# Fitting an antibody to the loops of a Lentinula TUDOR domain protein

How does an antibody grip a surface made largely of loops, where glycines expose bare backbone among asparagines and basic side chains? That is the problem posed by this site on the hypervirulence associated protein TUDOR domain-containing protein from Lentinula. Every structure and binding effect described here is a computer prediction, with nothing measured.

Target: MADKLSKGQEVSWKWGGGNPSGVIEEIVADGKVEVTSNKGNTTTRIGRGEDDPAVKISRKGNDVVKLAHELNEVKDSE

Starting antibody Fv: VH: QVQLVQSGAEVKKPGASVKVSCKASGYTFTDHMMNWVRQAPGQGLEWIGVIDPLNGKVWLDQKFKDRVTITVDKSTSTAYMELSSLRSEDTAVYYCARQSFEDQAWDYWGQGTLVTVSS VL: EIVLTQSPATLSLSPGERATLSCRASESLLSDGINLLNWFQQKPGQPPKLLIHAASNLESGVPSRFSGSGSGTDFTLTISSLEPEDFAVYFCQQLVSNHVTFGGGTKVEIK

Modelled complex:
Amino acid sequence: MADKLSKGQEVSWKWGGGNPSGVIEEIVADGKVEVTSNKGNTTTRIGRGEDDPAVKISRKGNDVVKLAHELNEVKDSE
Amino acid sequence: QVQLVQSGAEVKKPGASVKVSCKASGYTFTDHMMNWVRQAPGQGLEWIGVIDPLNGKVWLDQKFKDRVTITVDKSTSTAYMELSSLRSEDTAVYYCARQSFEDQAWDYWGQGTLVTVSS
Amino acid sequence: EIVLTQSPATLSLSPGERATLSCRASESLLSDGINLLNWFQQKPGQPPKLLIHAASNLESGVPSRFSGSGSGTDFTLTISSLEPEDFAVYFCQQLVSNHVTFGGGTKVEIK
Repeated sequence: MADKLSKGQEVSWKWGGGNPSGVIEEIVADGKVEVTSNKGNTTTRIGRGEDDPAVKISRKGNDVVKLAHELNEVKDSE
Repeated sequence: QVQLVQSGAEVKKPGASVKVSCKASGYTFTDHMMNWVRQAPGQGLEWIGVIDPLNGKVWLDQKFKDRVTITVDKSTSTAYMELSSLRSEDTAVYYCARQSFEDQAWDYWGQGTLVTVSS
Repeated sequence: EIVLTQSPATLSLSPGERATLSCRASESLLSDGINLLNWFQQKPGQPPKLLIHAASNLESGVPSRFSGSGSGTDFTLTISSLEPEDFAVYFCQQLVSNHVTFGGGTKVEIK
């Protein structure tokens, strides 16, 4: 999974009853990735190496950070 | 400041459709998912489905798959849920509830819309 | 489908008493180190009010007499000393599966 991820790729993740999606902005194998919410709270992920990097995902104003194992490729013809 | 205001109560006959609205204010509408839940009189809560307002994608409980349409109008920050082929067992209070992308909290709910289906 | 079983169905207590409410899940609710279980309070004619998210995180504005505990399949909502406004129905909710489910509720009523 991690070897197939690239900046600009659309990915999705399981979230409650849905599978929201966004576009990869940043992939960090060894290091910290942070996003700050609209409430001002910071969510941080630390990459777990090349097999499970931290991934910053853009949602046009409400970015999220995930580990690669949480992500799925979006293959829809949307 | 966050507020979800739903449309008013409805009385319907079996076989009809109902469309409930949920107008959001006090936050950026596309930054949260919107759920629909119902509660029959004296009963528990039942999840209907969820929409991501950013892209319009919908996920429904399989029980409702053929009868429910969930949509949004981004220009008015309003979510809609339409239930067709109404039956008496669809009598319930219908709620919208927003869902956080940070922690999966459902922190704000609409006031509820009573839909009564009677012959 | 993950089934949530709440017990007891009804808890009859007096103000000042400790209330202990159980929610048991048919499958583990632990997802990436986080228990995806929420607790809600509902009074007649009102929508549910979120009290606790992720099993133990108290929502802003919710009194400290409310606490949540548990992990995996067994969860508890505790009200350390009941106030008159706490007599209501309490629901648990899971967010692990693709189909959100709620428990059947525990009614906390005045004895």

H: and L: mark the antibody's heavy and light chains, each numbered sequentially, and unprefixed residues belong to the target. Each mutant is built on and compared with the reference, the best design so far.

## H:D52→S and H:F101→Y

H:D52 in CDR-H2 forms a salt bridge with R59, while H:F101 in CDR-H3 lies against W15, P20 and R59. The serine and tyrosine mutant comes out far behind in the prediction, with no reliable binding geometry. Losing the charge pair is a plausible cause, though the added ring hydroxyl may also matter.

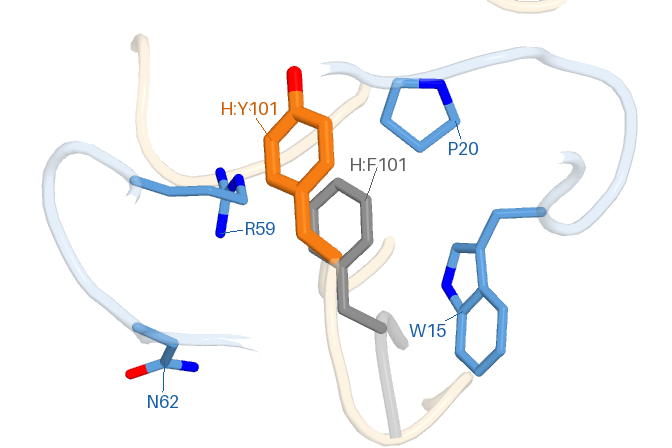
H:F101→Y beside W15, P20 and R59, with the old side chain gray, the new one orange and target residues blue. Each close-up shows one of several predicted models, with close polar atoms joined by dashes; a bond that most other predictions lack is treated as absent in the text.

## H:D31→R, H:L54→E, H:D103→N and L:L95→F

H:D31 in CDR-H1 hydrogen-bonds to N38 and N62, and H:L54 in CDR-H2 leans on R59. H:D103 grazes W15, while L:L95 in CDR-L3 covers G16. This set is computed to be very unfavorable, and the antibody cannot be placed with confidence. An arginine may be unwelcome near this basic surface, but no mutation can be singled out.

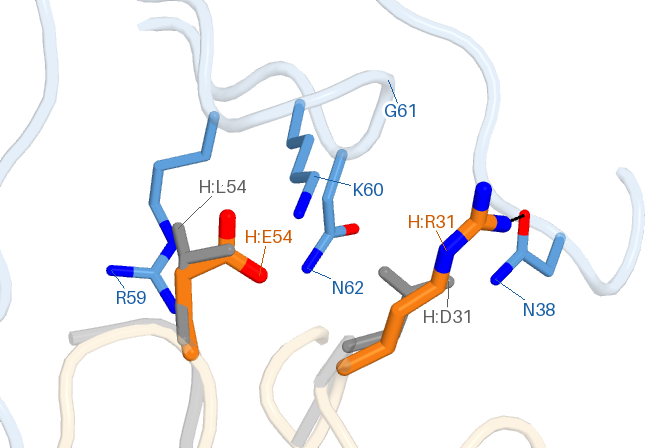
H:D31→R and H:L54→E with N38, R59, K60 and N62.

## H:E102→T, H:Q104→K, L:V96→F and L:N98→D

In CDR-H3, H:E102 hydrogen-bonds to S37, and H:Q104 touches W15 and bonds to the G16 backbone. In CDR-L3, the L:V96 backbone bonds to K14, which L:N98 only brushes. The modelled interaction gets much weaker.

H:T102 contacts S37 and T43, and L:D98 pairs with K14, but the three hydrogen bonds just described disappear. Those losses, and an extra lysine facing a basic site, probably outweigh the gains.

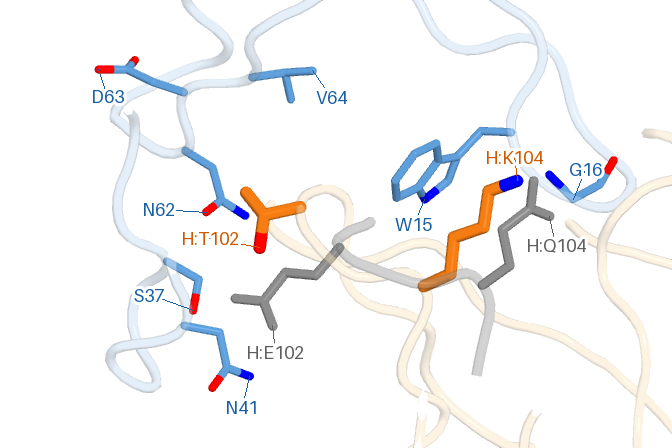
H:E102→T and H:Q104→K with W15, G16 and S37.

## L:D32→E and L:L95→G

L:D32 in CDR-L1 hydrogen-bonds to H69 near the like-charged E70, and L:L95 rests on G16. The mutant is inferior by the score. Glutamate keeps the H69 bond, but glycine hardly reaches the target, and the L:V96 bond to K14 goes. Stripping the leucine's cover from the glycine loop seems the likelier cost.

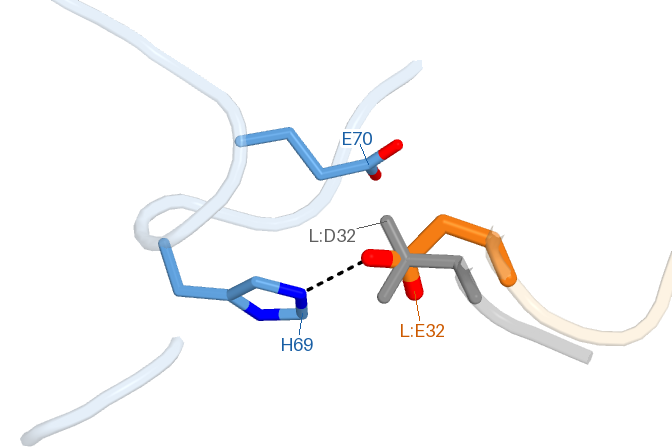
L:D32→E beside H69 and E70.

## H:E102→D

This mutation shortens the acid that hydrogen-bonds to S37 by one methylene. It comes out ahead in the prediction and becomes the reference. Aspartate retains S37 and adds both packing and a hydrogen bond with N41, suggesting that the shorter arm seats the same charge better among these polar groups.

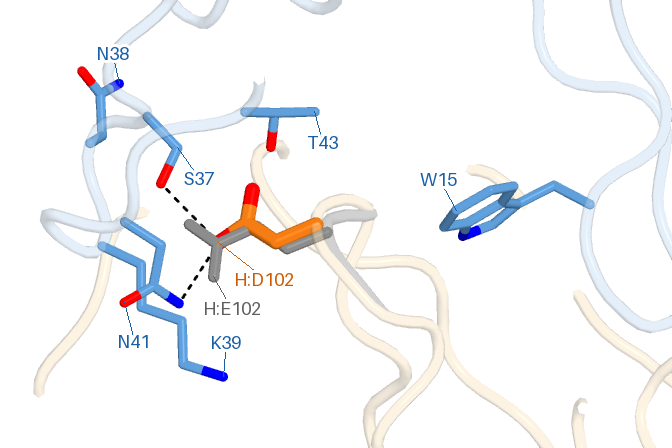
H:E102→D among S37, N38, K39 and N41.

## H:D52→M and H:S100→L

H:D52 pairs with R59, and the backbone of H:S100 in CDR-H3 hydrogen-bonds to W15. Making both side chains hydrophobic is computed to be strongly unfavorable and leaves no trustworthy pose. Suspicion again falls on the missing salt bridge, although leucine could also crowd the loop.

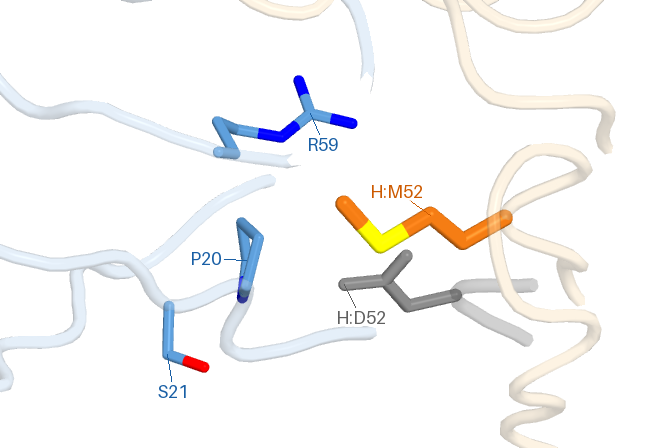
H:D52→M near P20, S21 and R59.

## L:N98→S

L:N98 makes only glancing contact with K14 and G17. With serine the prediction is essentially unchanged, so the reference keeps asparagine. Serine skims the same loop, and apparently neither neutral side chain contributes much.

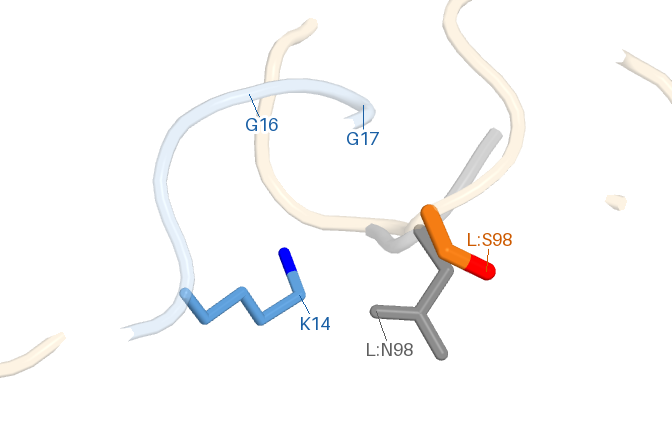
L:N98→S next to K14, G16 and G17.

## H:L54→Q and H:W59→D

Within CDR-H2, H:L54 meets R59 and H:W59 lies across G18 and N19. The polar replacements come out behind in the prediction. Glutamine bonds to the K60 backbone and aspartate to N19, while H:D31 loses its hold on N38. New hydrogen bonds must compete with water, and may not repay the loss of a broad ring against exposed backbone.

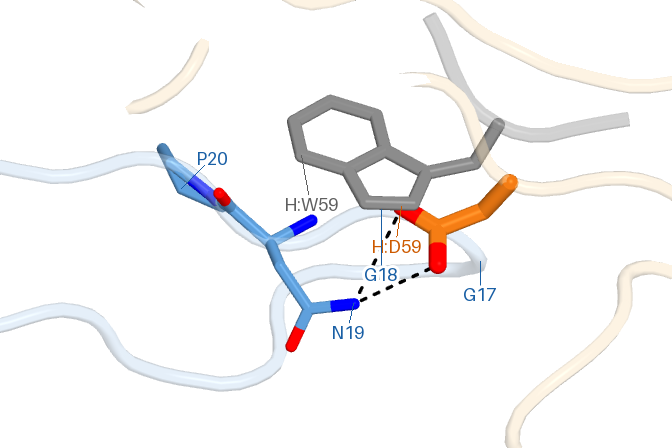
H:W59→D along G17, G18, N19 and P20.

## H:L54→R, H:R98→N, H:D102→Y and L:L95→W

H:L54 touches R59, H:R98 at the base of CDR-H3 sits near K39, H:D102 bonds to S37 and N41, and L:L95 covers G16. By the score, this mutant is far inferior.

H:R54 bonds to the R59 backbone but brings like charges together, and H:N98 has no stable contact. Both new rings find packing, yet tyrosine gives up the aspartate's hydrogen bonds. Repulsion and lost polar contacts could each contribute.

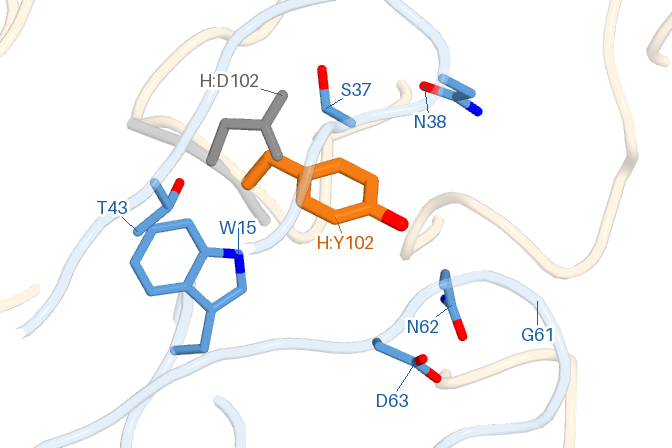
H:D102→Y with S37, N38 and N62.

## H:L54→I and H:R98→F

These mutations reshape the leucine against R59 and remove the positive charge near K39. The modelled interaction weakens sharply. Isoleucine touches R59 and K60, phenylalanine makes no lasting target contact, and H:D31 loses its packing against N62. These contacts do not explain so large a drop; perhaps H:R98 supports the shape of CDR-H3.

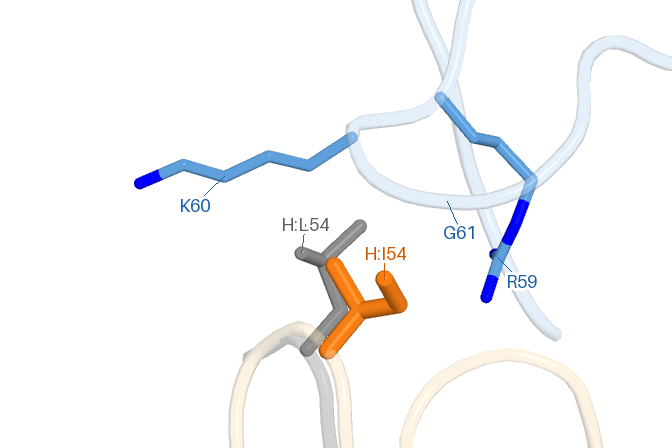
H:L54→I beside R59, K60 and G61.

## H:V50→L, H:R98→K, H:D107→E and L:L95→W

H:V50 in CDR-H2 and L:L95 press on G17 and G16 respectively. H:R98 lies near K39, which forms a salt bridge with H:D107 in CDR-H3. The combination is computed to be unfavorable.

The glycine contacts and salt bridge survive, but H:D31 loses packing and the backbone bond to W15 passes from H:S100 to H:F101. Extra bulk over the glycines may be shifting the antibody.

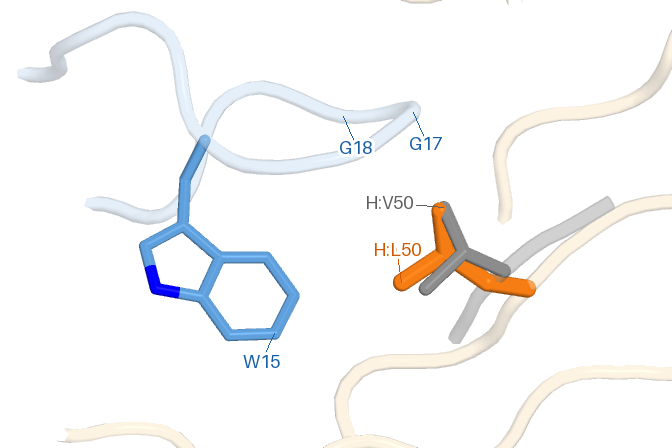
H:V50→L with W15, G17 and G18.

## H:D31→N, H:K57→Y, H:D102→Y and L:L95→R

H:D31 contacts N38 and N62, H:K57 in CDR-H2 grazes S21, H:D102 bonds to S37 and N41, and L:L95 sits on G16. The mutant falls far behind in the prediction. With no dependable pose, the reason is uncertain, though tyrosine at H:102 and replacement of L:L95 both recur from earlier setbacks.

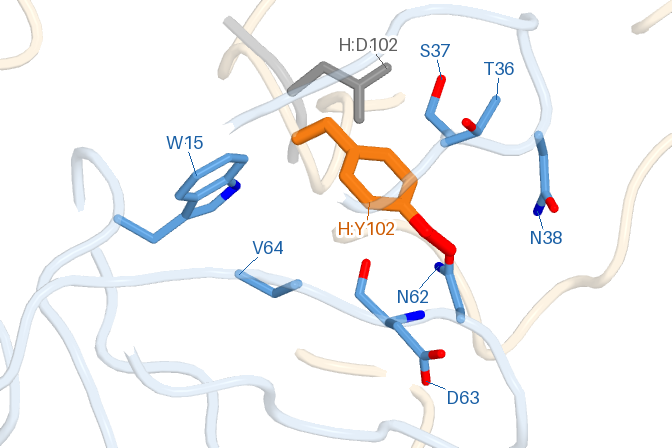
H:D102→Y amid S37, N38, N62 and D63.

## H:Q104→N, L:I34→T, L:V96→L and L:V100→I

H:Q104 engages W15 and the G16 backbone, while L:I34 in CDR-L1 has no consistent contact. In CDR-L3, L:V96 now just brushes K14, and L:V100 skims G16 and G17. The mutant is about level by the score and is not carried forward.

Asparagine trades the G16 bond for one to W15, the L:L96 backbone bonds to K14, and L:I100 sits closer against the glycines. These modest changes may cancel, or each may matter little.

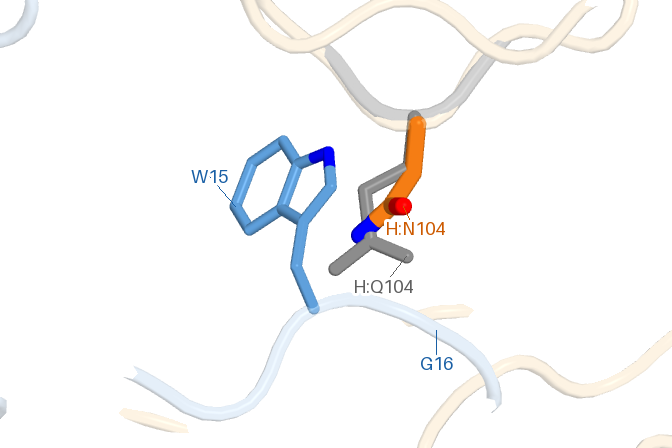
H:Q104→N beside W15 and G16.

## H:F101→I and L:D32→E

H:F101 lies against W15, P20 and R59, and L:D32 bonds to H69. The modelled interaction gets stronger, and both mutations enter the reference.

Isoleucine keeps P20 and R59 while exchanging W15 for V64, and H:R98 is no longer close to K39. Glutamate repeats the aspartate's contacts. A better fit for the branched side chain is thus a reasonable guess, but neither mutation is tested alone.

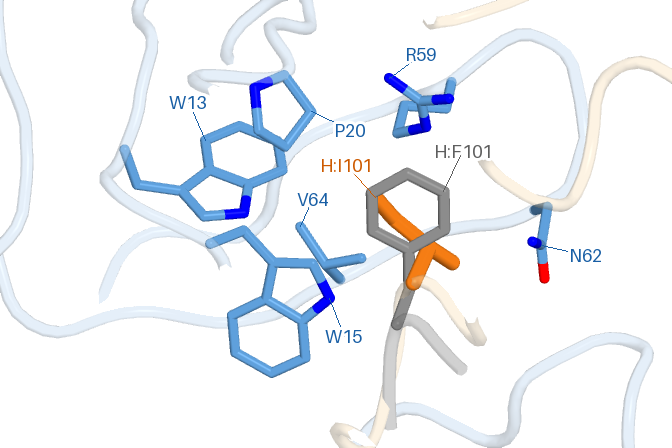
H:F101→I among W15, P20, R59 and V64.

## H:D31→N, H:H32→Y, H:D102→H and L:N98→D

H:D31 bonds to N38 and touches N62, its neighbor H:H32 grazes K39, H:D102 bonds to S37 and N41, and L:N98 skims K14 and the glycines. This mutant is superior by the score, and all four mutations are kept.

H:N31 holds N62, H:Y32 rests on N38, and H:H102 touches S37 while hydrogen-bonding to N38 and the backbones of N38 and D63. L:D98 forms a salt bridge with K14. Histidine may suit this spot because it supplies side-chain hydrogen bonds not seen with tyrosine or threonine, but the credit belongs to the set.

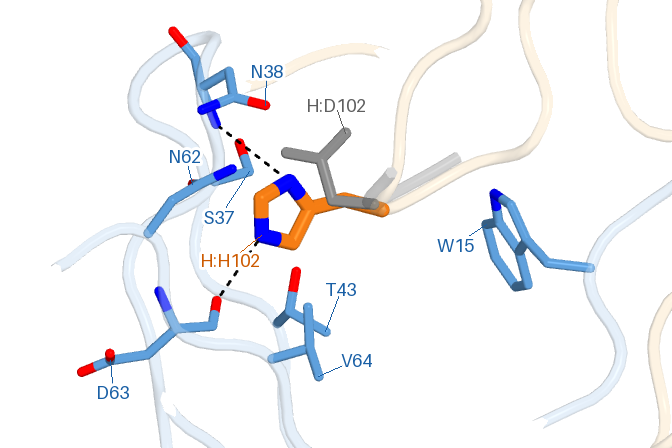
H:D102→H with S37, N38 and D63.

## The resulting design

The best design carries H:D31→N, H:H32→Y, H:F101→I, H:E102→H (by way of aspartate), L:D32→E and L:N98→D. It comes out far ahead of the start in the prediction, with a confidently modelled interface.

Final Fv: VH: QVQLVQSGAEVKKPGASVKVSCKASGYTFTNYMMNWVRQAPGQGLEWIGVIDPLNGKVWLDQKFKDRVTITVDKSTSTAYMELSSLRSEDTAVYYCARQSIHDQAWDYWGQGTLVTVSS VL: EIVLTQSPATLSLSPGERATLSCRASESLLSEGINLLNWFQQKPGQPPKLLIHAASNLESGVPSRFSGSGSGTDFTLTISSLEPEDFAVYFCQQLVSDHVTFGGGTKVEIK

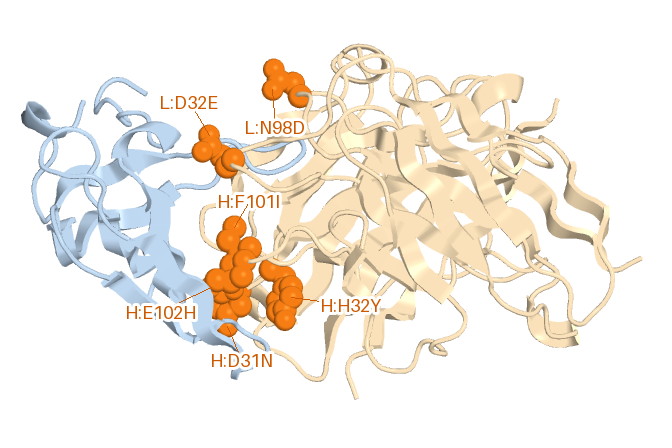
The whole complex, with the target pale blue, the antibody pale orange and side chains that differ from the start as orange spheres.

## What this target wants from a binder

The predictions favor acids facing the target's basic residues: H:52 for R59, H:103 and H:107 for K39, and L:98 for K14. Over the glycine loop they favor hydrophobic cover from H:W47, H:V50, H:W59 and L:L95, flanked by backbone hydrogen bonds to K14 and W15.

At H:102 they favor a compact side chain that hydrogen-bonds around S37, and aspartate there is the only predicted gain traced to a single mutation. Isoleucine at H:101 against P20 and V64, asparagine and tyrosine at H:31 and H:32 against N62 and N38, and glutamate at L:32 against H69 are supported only in combination.

The predictions argue against removing the H:52 acid, resizing L:L95, placing tyrosine at H:102, or replacing H:L54 or H:R98, even where that arginine looks like a charge clash. Each of these cautions rests on mutants with several changes, so none is established alone.